Mutating a minibinder against a bacterial thioredoxin-like fold protein

The target was a bacterial thioredoxin-like fold domain-containing protein.

Target sequence: MGLVKLFIKNRCPRCPHAKQIGKELKAAGFKVQEYDVETPEGLAEASFYSVQATPTFIIEDLQENMLADFRGVVPSVQQIQNLLCPTAGRSN

Starting minibinder sequence: SLKRMLINFILKISERFLDSEEIKQEIKEYLENGEYEEAIDLLTKELRKAGYRELAEAFERTARKAARRLKRMQ

Predicted starting complex, target first:
């Protein structure tokens, strides 16, 4: 299964909801890495992915190729699962 | 692409945190020549000299990971 990168900060109205989605993804067996963009490590990672809004989700496959991003919005667990576990005819 | 992301990452950090136009130009020249490790070395060193020690370490980890991935794709 792939990787979810979640970018957050303090004083972020939608970040509590994003963290809950991250928790549900972990419970479903997905790897979720959480980054606080106000730390040096989080700033570097956010800069690499051009993250300008929080929350931001970056969805990658096992080779760390970007499958999708959700910037300034909170996706559903199902939307992320569909990206990481695609079914035939996804683009129909 | 991974190459474009790495180049843009290095340029963005260089522009945001360094003052020396000479150093910034040297970094650009390394990147134009595909010398990513050299650009990373120089920017990491200059960030440390400017007092951004924790950022330099975080930058280096992220940049070298991307550079290694880029080499594997060749």

Every structure and every change in binding described here was predicted by computation, and none was measured.

The first round made Arg64Lys in helix 4 of the binder, where the arginine had no steady contact with the target. The variant ranked about the same as the starting design, which remained the template, meaning the best design so far and the basis for the next mutation. The lysine did not engage the target either. Exchanging one positive side chain for another outside the interface probably left the target facing much the same surface.

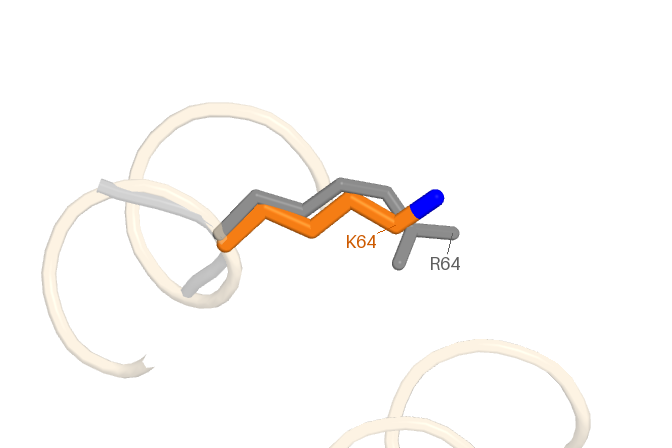
Binder mutation Arg64Lys, with the old side chain in gray and the new one in orange; target residues, blue in these close-ups, are too distant to be drawn here. Throughout, dashed lines are the polar contacts of just the one model drawn; the text follows the consensus of the predictions, so the two can differ.

Round two moved one residue along the helix with Lys65Pro. Binder Lys65 formed a salt bridge with target Glu64, while also lying close to the like charge of target Lys5. The mutation was predicted to destabilize the complex and was dropped. Proline made no steady contact, and binder Arg69, a turn away, lost its hydrogen bond to the backbone of target Glu64. Proline lacks the amide hydrogen needed for helical hydrogen bonding, so it may have distorted this part of helix 4 as well as removing the salt bridge.

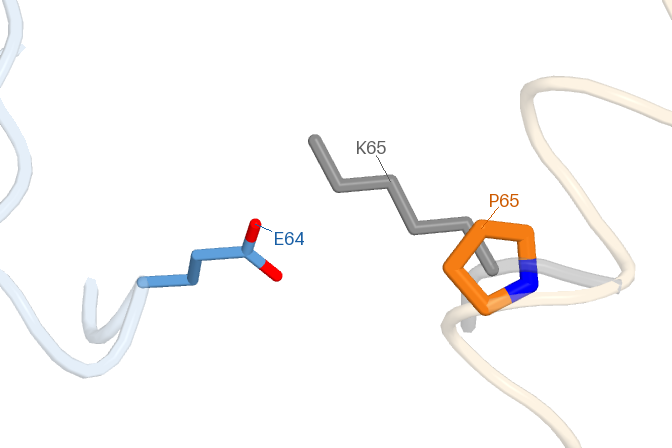
Binder mutation Lys65Pro, shown with target Glu64.

In round three the mutation was Arg69Lys, also in helix 4. The binder's arginine hydrogen-bonded to the backbone of target Gln63 and Glu64, and both packed against Glu64 and formed a salt bridge with it. The ranking was essentially unchanged, and the template kept its arginine. Lysine preserved the backbone hydrogen bonds and added one to target Asn65, but gave up the packing and the salt bridge. The gain and the losses seem to have roughly cancelled.

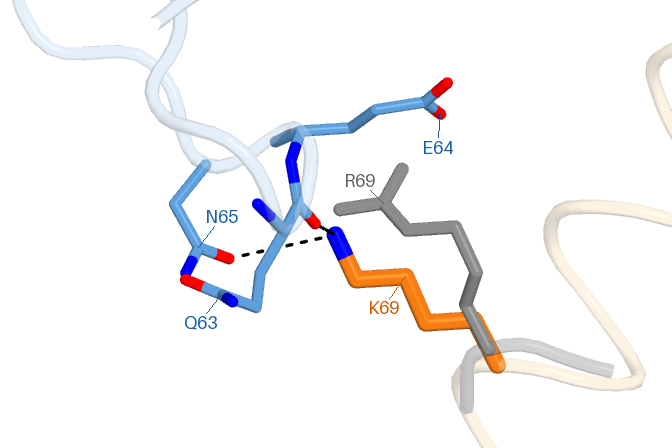
Binder mutation Arg69Lys, shown with target Gln63, Glu64 and Asn65.

Round four tried Lys65His, again replacing the binder lysine that paired with target Glu64 and sat near target Lys5. This mutation was predicted to stabilize the complex, and the variant became the template. His65 hydrogen-bonded to target Glu64 and packed against it. Histidine is mostly uncharged at neutral pH, so a likely explanation is that it held on to the glutamate while easing the repulsion from target Lys5. Unlike proline, it could shed the charge without sacrificing either the contact or the regular helical backbone.

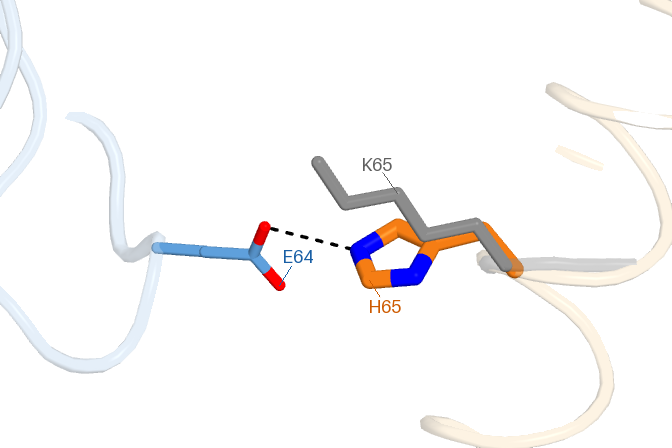
Binder mutation Lys65His, shown with target Glu64.

Round five combined Phe9Leu/Arg61Lys. Phe9, in binder helix 1, packed against Ala44, Ser47 and Phe48 on a helix of the target, whereas Arg61, in binder helix 4, only grazed target Glu41. The pair ranked about level with the template and was not kept. Leu9 reached the same target residues as the phenylalanine had, and Lys61 made no steady contact. Elsewhere, binder Leu2 came to rest on target Phe48, and binder Lys12 lost its hydrogen bond to the backbone of target Ser47. In this setting, a sizeable aliphatic side chain could apparently stand in for the aromatic ring.

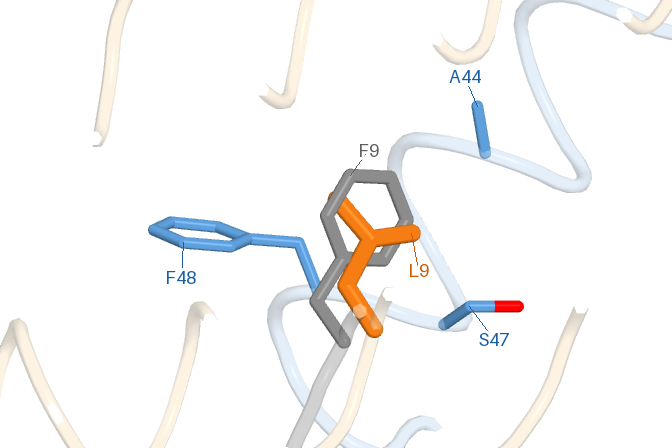
Binder mutation Phe9Leu, shown with target Ala44, Ser47 and Phe48.

Both mutations of round six, Leu6Asp/Phe9Tyr, lay in binder helix 1. Leu6 brushed target Phe48, next to where Phe9 covered target Ala44, Ser47 and Phe48. The variant ranked far worse and was discarded. It could not be placed on the target with confidence, so there were no new contacts to interpret. A carboxylate and a hydroxyl are both costly to bury without polar partners, and either might have spoiled this largely nonpolar contact, but their effects could not be separated.

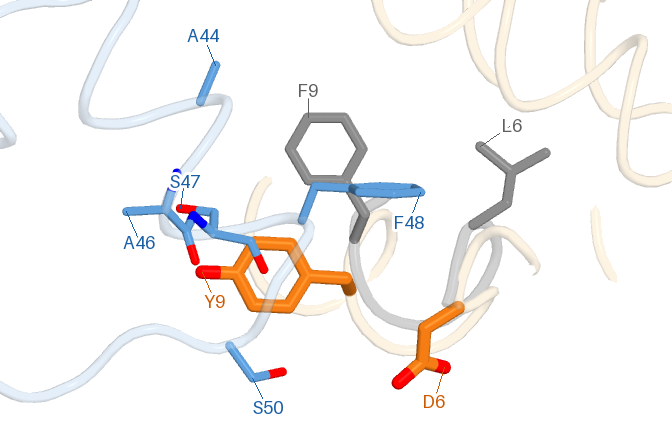
Binder mutations Leu6Asp/Phe9Tyr laid onto the earlier design's pose, with target Ala44, Ala46, Ser47, Phe48 and Ser50.

Round seven introduced Phe9Val/Leu55Phe. Along with the ring lying on target Ala44, Ser47 and Phe48, this replaced a leucine in binder helix 4 that lightly touched target Pro40 and Leu43. Together the mutations were predicted to destabilize the complex greatly, and the template stood. No reliable binding pose emerged. Valine may have been too short to reach the target as leucine had, and its branched beta carbon suits helices poorly. The bulkier residue at binder position 55 could equally have crowded its surroundings.

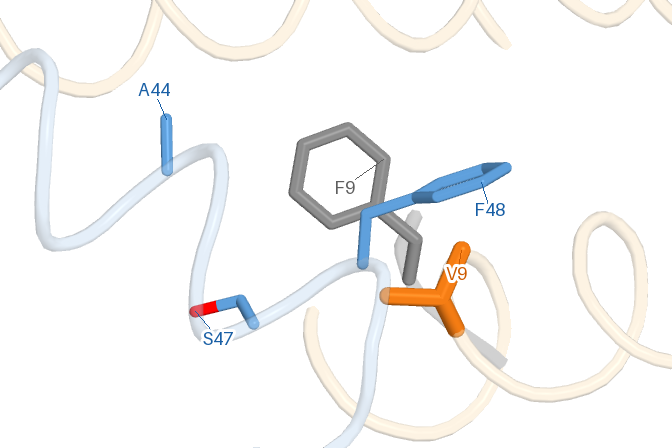
Binder mutation Phe9Val, shown with target Ala44, Ser47 and Phe48.

Next, in round eight, came Phe9Gly/Phe59Leu. Binder Phe59, in helix 4, made only a glancing contact with target Ala44, part of the patch on which binder Phe9 packed. This variant ranked far below the template and was set aside. Its position on the target was uncertain. Glycine removes the side chain altogether and tends to loosen a helix, which would be a plausible cause, although the loss of Phe59 might also have disturbed the binder's own packing.

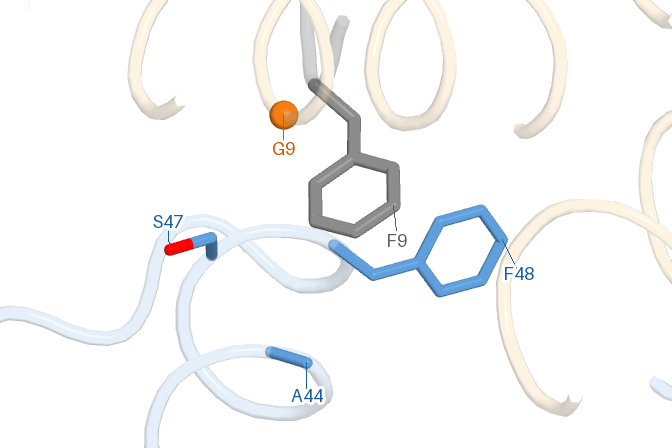
Binder mutation Phe9Gly, shown with target Ala44, Ser47 and Phe48.

Round nine made Arg4Gln in binder helix 1, at a residue with no lasting target contact. The predicted stability of the complex hardly moved, and the mutation was not carried forward. Glutamine likewise stayed clear of the target, suggesting that the positive charge at this position mattered little to the interface.

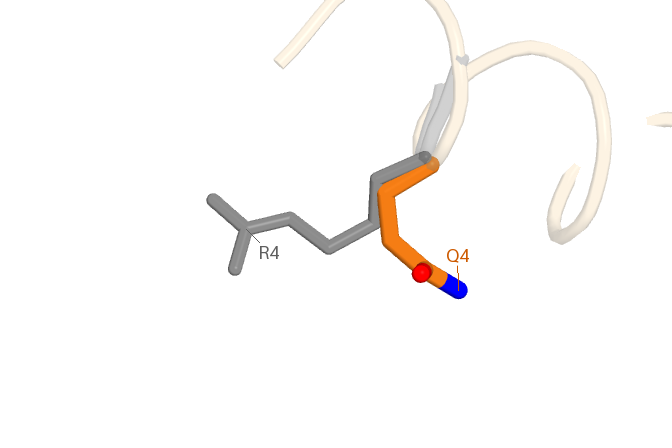
Binder mutation Arg4Gln, with no target residue near enough to be drawn.

Round ten stayed in binder helix 1 with Met5Phe/Lys12Arg. Met5 lay against target Phe48 and Tyr49, and Lys12 donated a hydrogen bond to the backbone of target Ser47. A large destabilization of the complex was predicted, so the template was unchanged. The model gave no trustworthy arrangement of the two proteins. A rigid phenyl ring may not have fitted where flexible methionine adapted to the target's aromatic side chains, but the larger head group of arginine could also have been responsible.

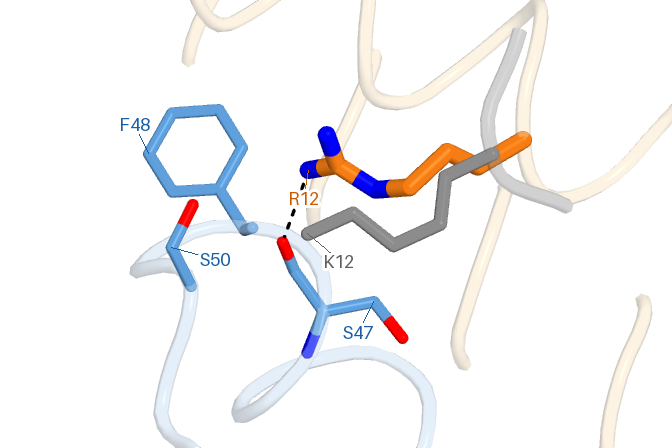
Binder mutation Lys12Arg, shown with target Ser47, Phe48 and Ser50.

Round eleven repeated Arg64Lys, now on the template carrying His65, in which binder Arg64 still had no steady target contact. Once more it ranked about the same and was not retained. The lysine again found no partner on the target, so the neighboring histidine had apparently not changed the role of this position.

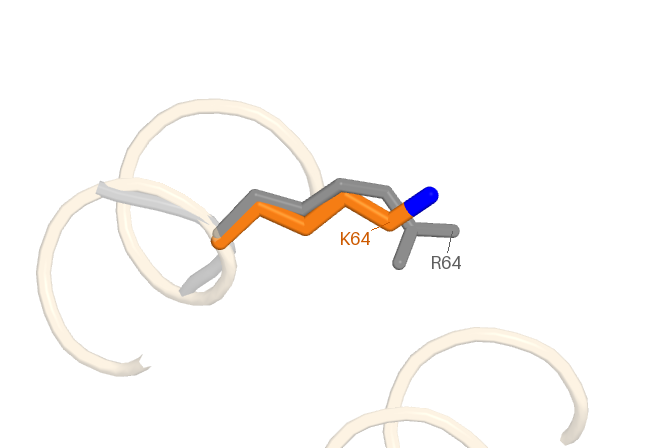
Binder mutation Arg64Lys, with no target residue close enough to appear.

In round twelve the pair was Phe9Leu/Ala58Met. Binder Phe9 rested on target Ala44, Ser47 and Phe48, and the small Ala58 of binder helix 4 packed against target Glu41. The variant ranked far worse and was rejected. No dependable pose was found for it. Since Phe9Leu had been tolerated alongside Arg61Lys, suspicion fell on Ala58Met, whose long side chain may have had no room so close to the target helix. It was never tried alone, however, and the combination could have been at fault.

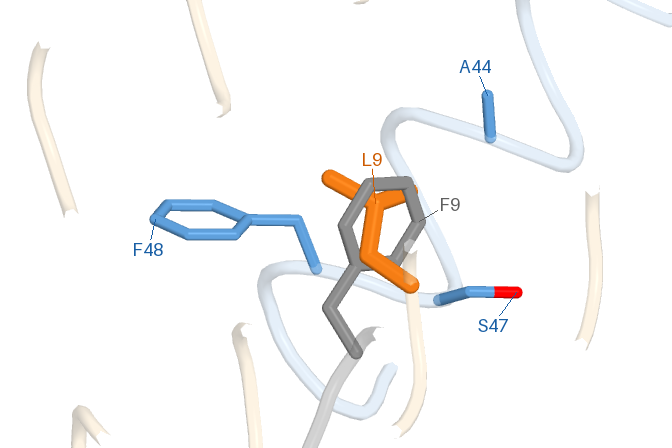
Binder mutation Phe9Leu, shown with target Ala44, Ser47 and Phe48.

Round thirteen brought Leu6Ala/Glu54Leu. Leu6 in binder helix 1 skimmed target Phe48, and Glu54 in binder helix 4 packed against target Pro40. These mutations were predicted to destabilize the complex severely and were not kept. Yet Ala6 still skimmed target Phe48, Leu54 still met target Pro40, and binder Arg72 even gained a salt bridge with target Glu64. The contacts did not explain the result.

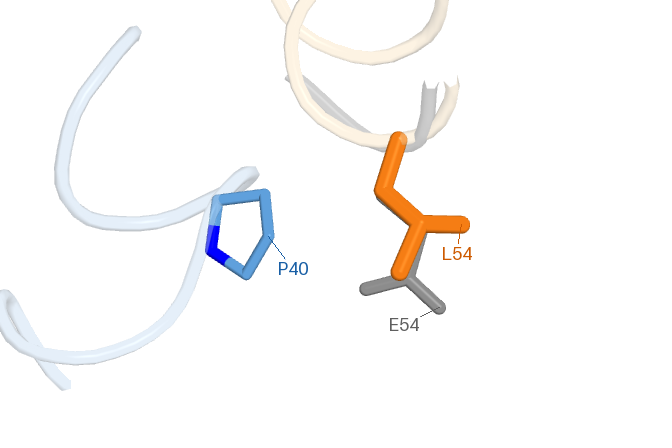
Binder mutation Glu54Leu, shown with target Pro40.

Round fourteen combined Asp19Glu/Thr62Ile. Asp19 sat in a binder loop without steady target contact, while Thr62, in binder helix 4, hydrogen-bonded to target Glu45 and packed against target Phe48. The variant ranked better and became the template, with both mutations carried forward. Glu19 remained out of contact. Ile62 lost the hydrogen bond but packed against target Ala44, Glu45 and Phe48. Broader nonpolar packing may have been worth more than a hydrogen bond for which water could compete. That made Thr62Ile the more plausible contributor, though no variant separated it from Asp19Glu.

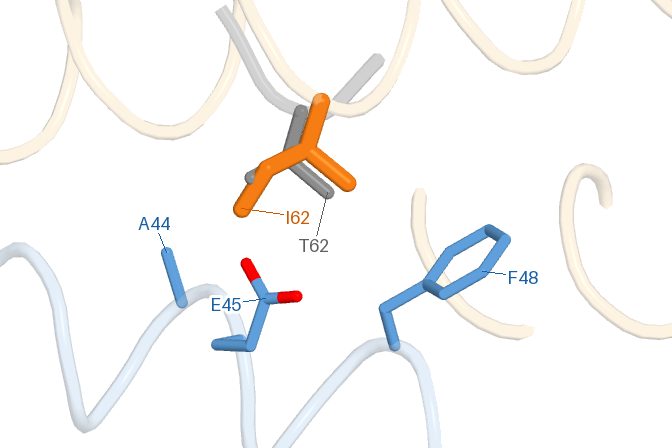
Binder mutation Thr62Ile, shown with target Ala44, Glu45 and Phe48.

Round fifteen made the single mutation Phe9Lys, replacing the binder ring seated on target Ala44, Ser47 and Phe48. It was predicted to destabilize the complex greatly, and the template kept its phenylalanine. The variant had no convincing pose on the target. Here the loss could be assigned to binder position 9 alone. Lysine probably supplied less nonpolar packing while bringing a charge to a patch with nothing to balance it, a reading consistent with the earlier tolerance of leucine.

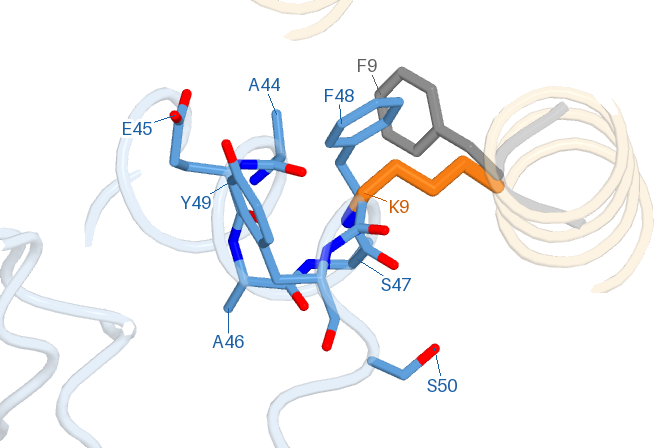
Binder mutation Phe9Lys laid onto the earlier design's pose, with target Ala44, Glu45, Ala46, Ser47, Phe48, Tyr49 and Ser50.

Round sixteen tested Lys12Ser in binder helix 1, where the lysine hydrogen-bonded to the backbone of target Ser47 and to target Ser50. The variant ranked neither clearly better nor worse, leaving the template as it was. Serine made no steady target contact, but binder Arg16 now packed against target Leu43. Either the lysine's hydrogen bonds contributed little, or the new packing made up for them.

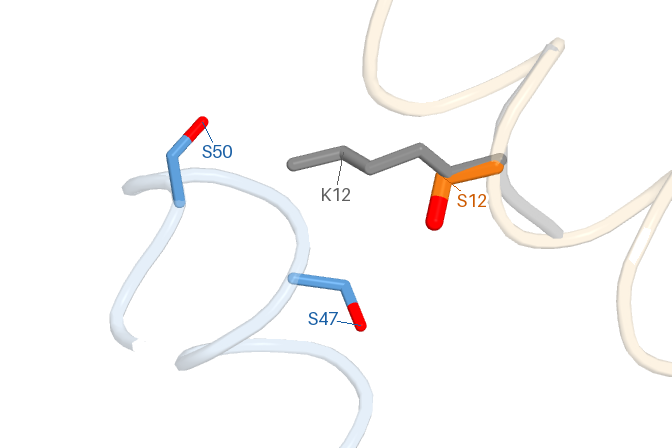
Binder mutation Lys12Ser, shown with target Ser47 and Ser50.

The best design overall was the template from round fourteen, which carried Asp19Glu/Thr62Ile/Lys65His. It ranked far better than the starting design, and its interface was predicted with confidence.

Final sequence: SLKRMLINFILKISERFLESEEIKQEIKEYLENGEYEEAIDLLTKELRKAGYRELAEAFERIARHAARRLKRMQ

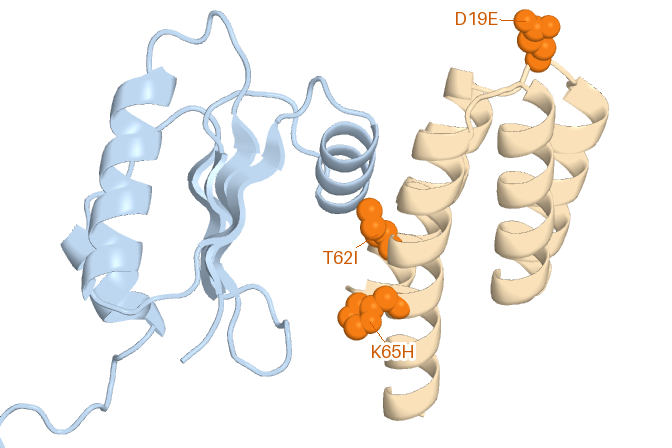
The whole final complex, with the target in pale blue, the binder in pale orange and the side chains of Asp19Glu/Thr62Ile/Lys65His as orange spheres.

Taken together, the predictions favored a binder that laid helices 1 and 4 against the target's helical stretch from Pro40 to Tyr49, with nonpolar side chains gathered around target Phe48. Binder Met5, Phe9, Ile62 and Ala66 all packed on that ring. Position 9 appeared to need a large hydrophobic residue, phenylalanine or, in one setting, leucine. At position 62, isoleucine was preferred to threonine, with the caveat that it arrived together with Asp19Glu. Toward the other end of the target helix, binder Phe17 met target Leu43, binder Glu54 met target Pro40, and target Glu41 both packed against the small binder Ala58 and formed a salt bridge with binder Arg61.

At the target loop around Glu64, the predictions favored side chains able both to hydrogen-bond and to pack. Histidine did better than lysine at binder position 65, the only gain traced to a single mutation, while arginine and lysine served about equally at position 69. Binder positions 4, 12 and 64 tolerated the single substitutions tried there, without benefit.

The clearest things to avoid were lysine at binder position 9 and proline within helix 4 at position 65. The predictions also went strongly against variants with glycine, valine or tyrosine at position 9, added bulk at 5, 55 or 58, or a replacement for Leu6, as well as those containing Lys12Arg, Glu54Leu or Phe59Leu. All of those mutations came in pairs, so each is a reason for caution whose individual cost remained unknown.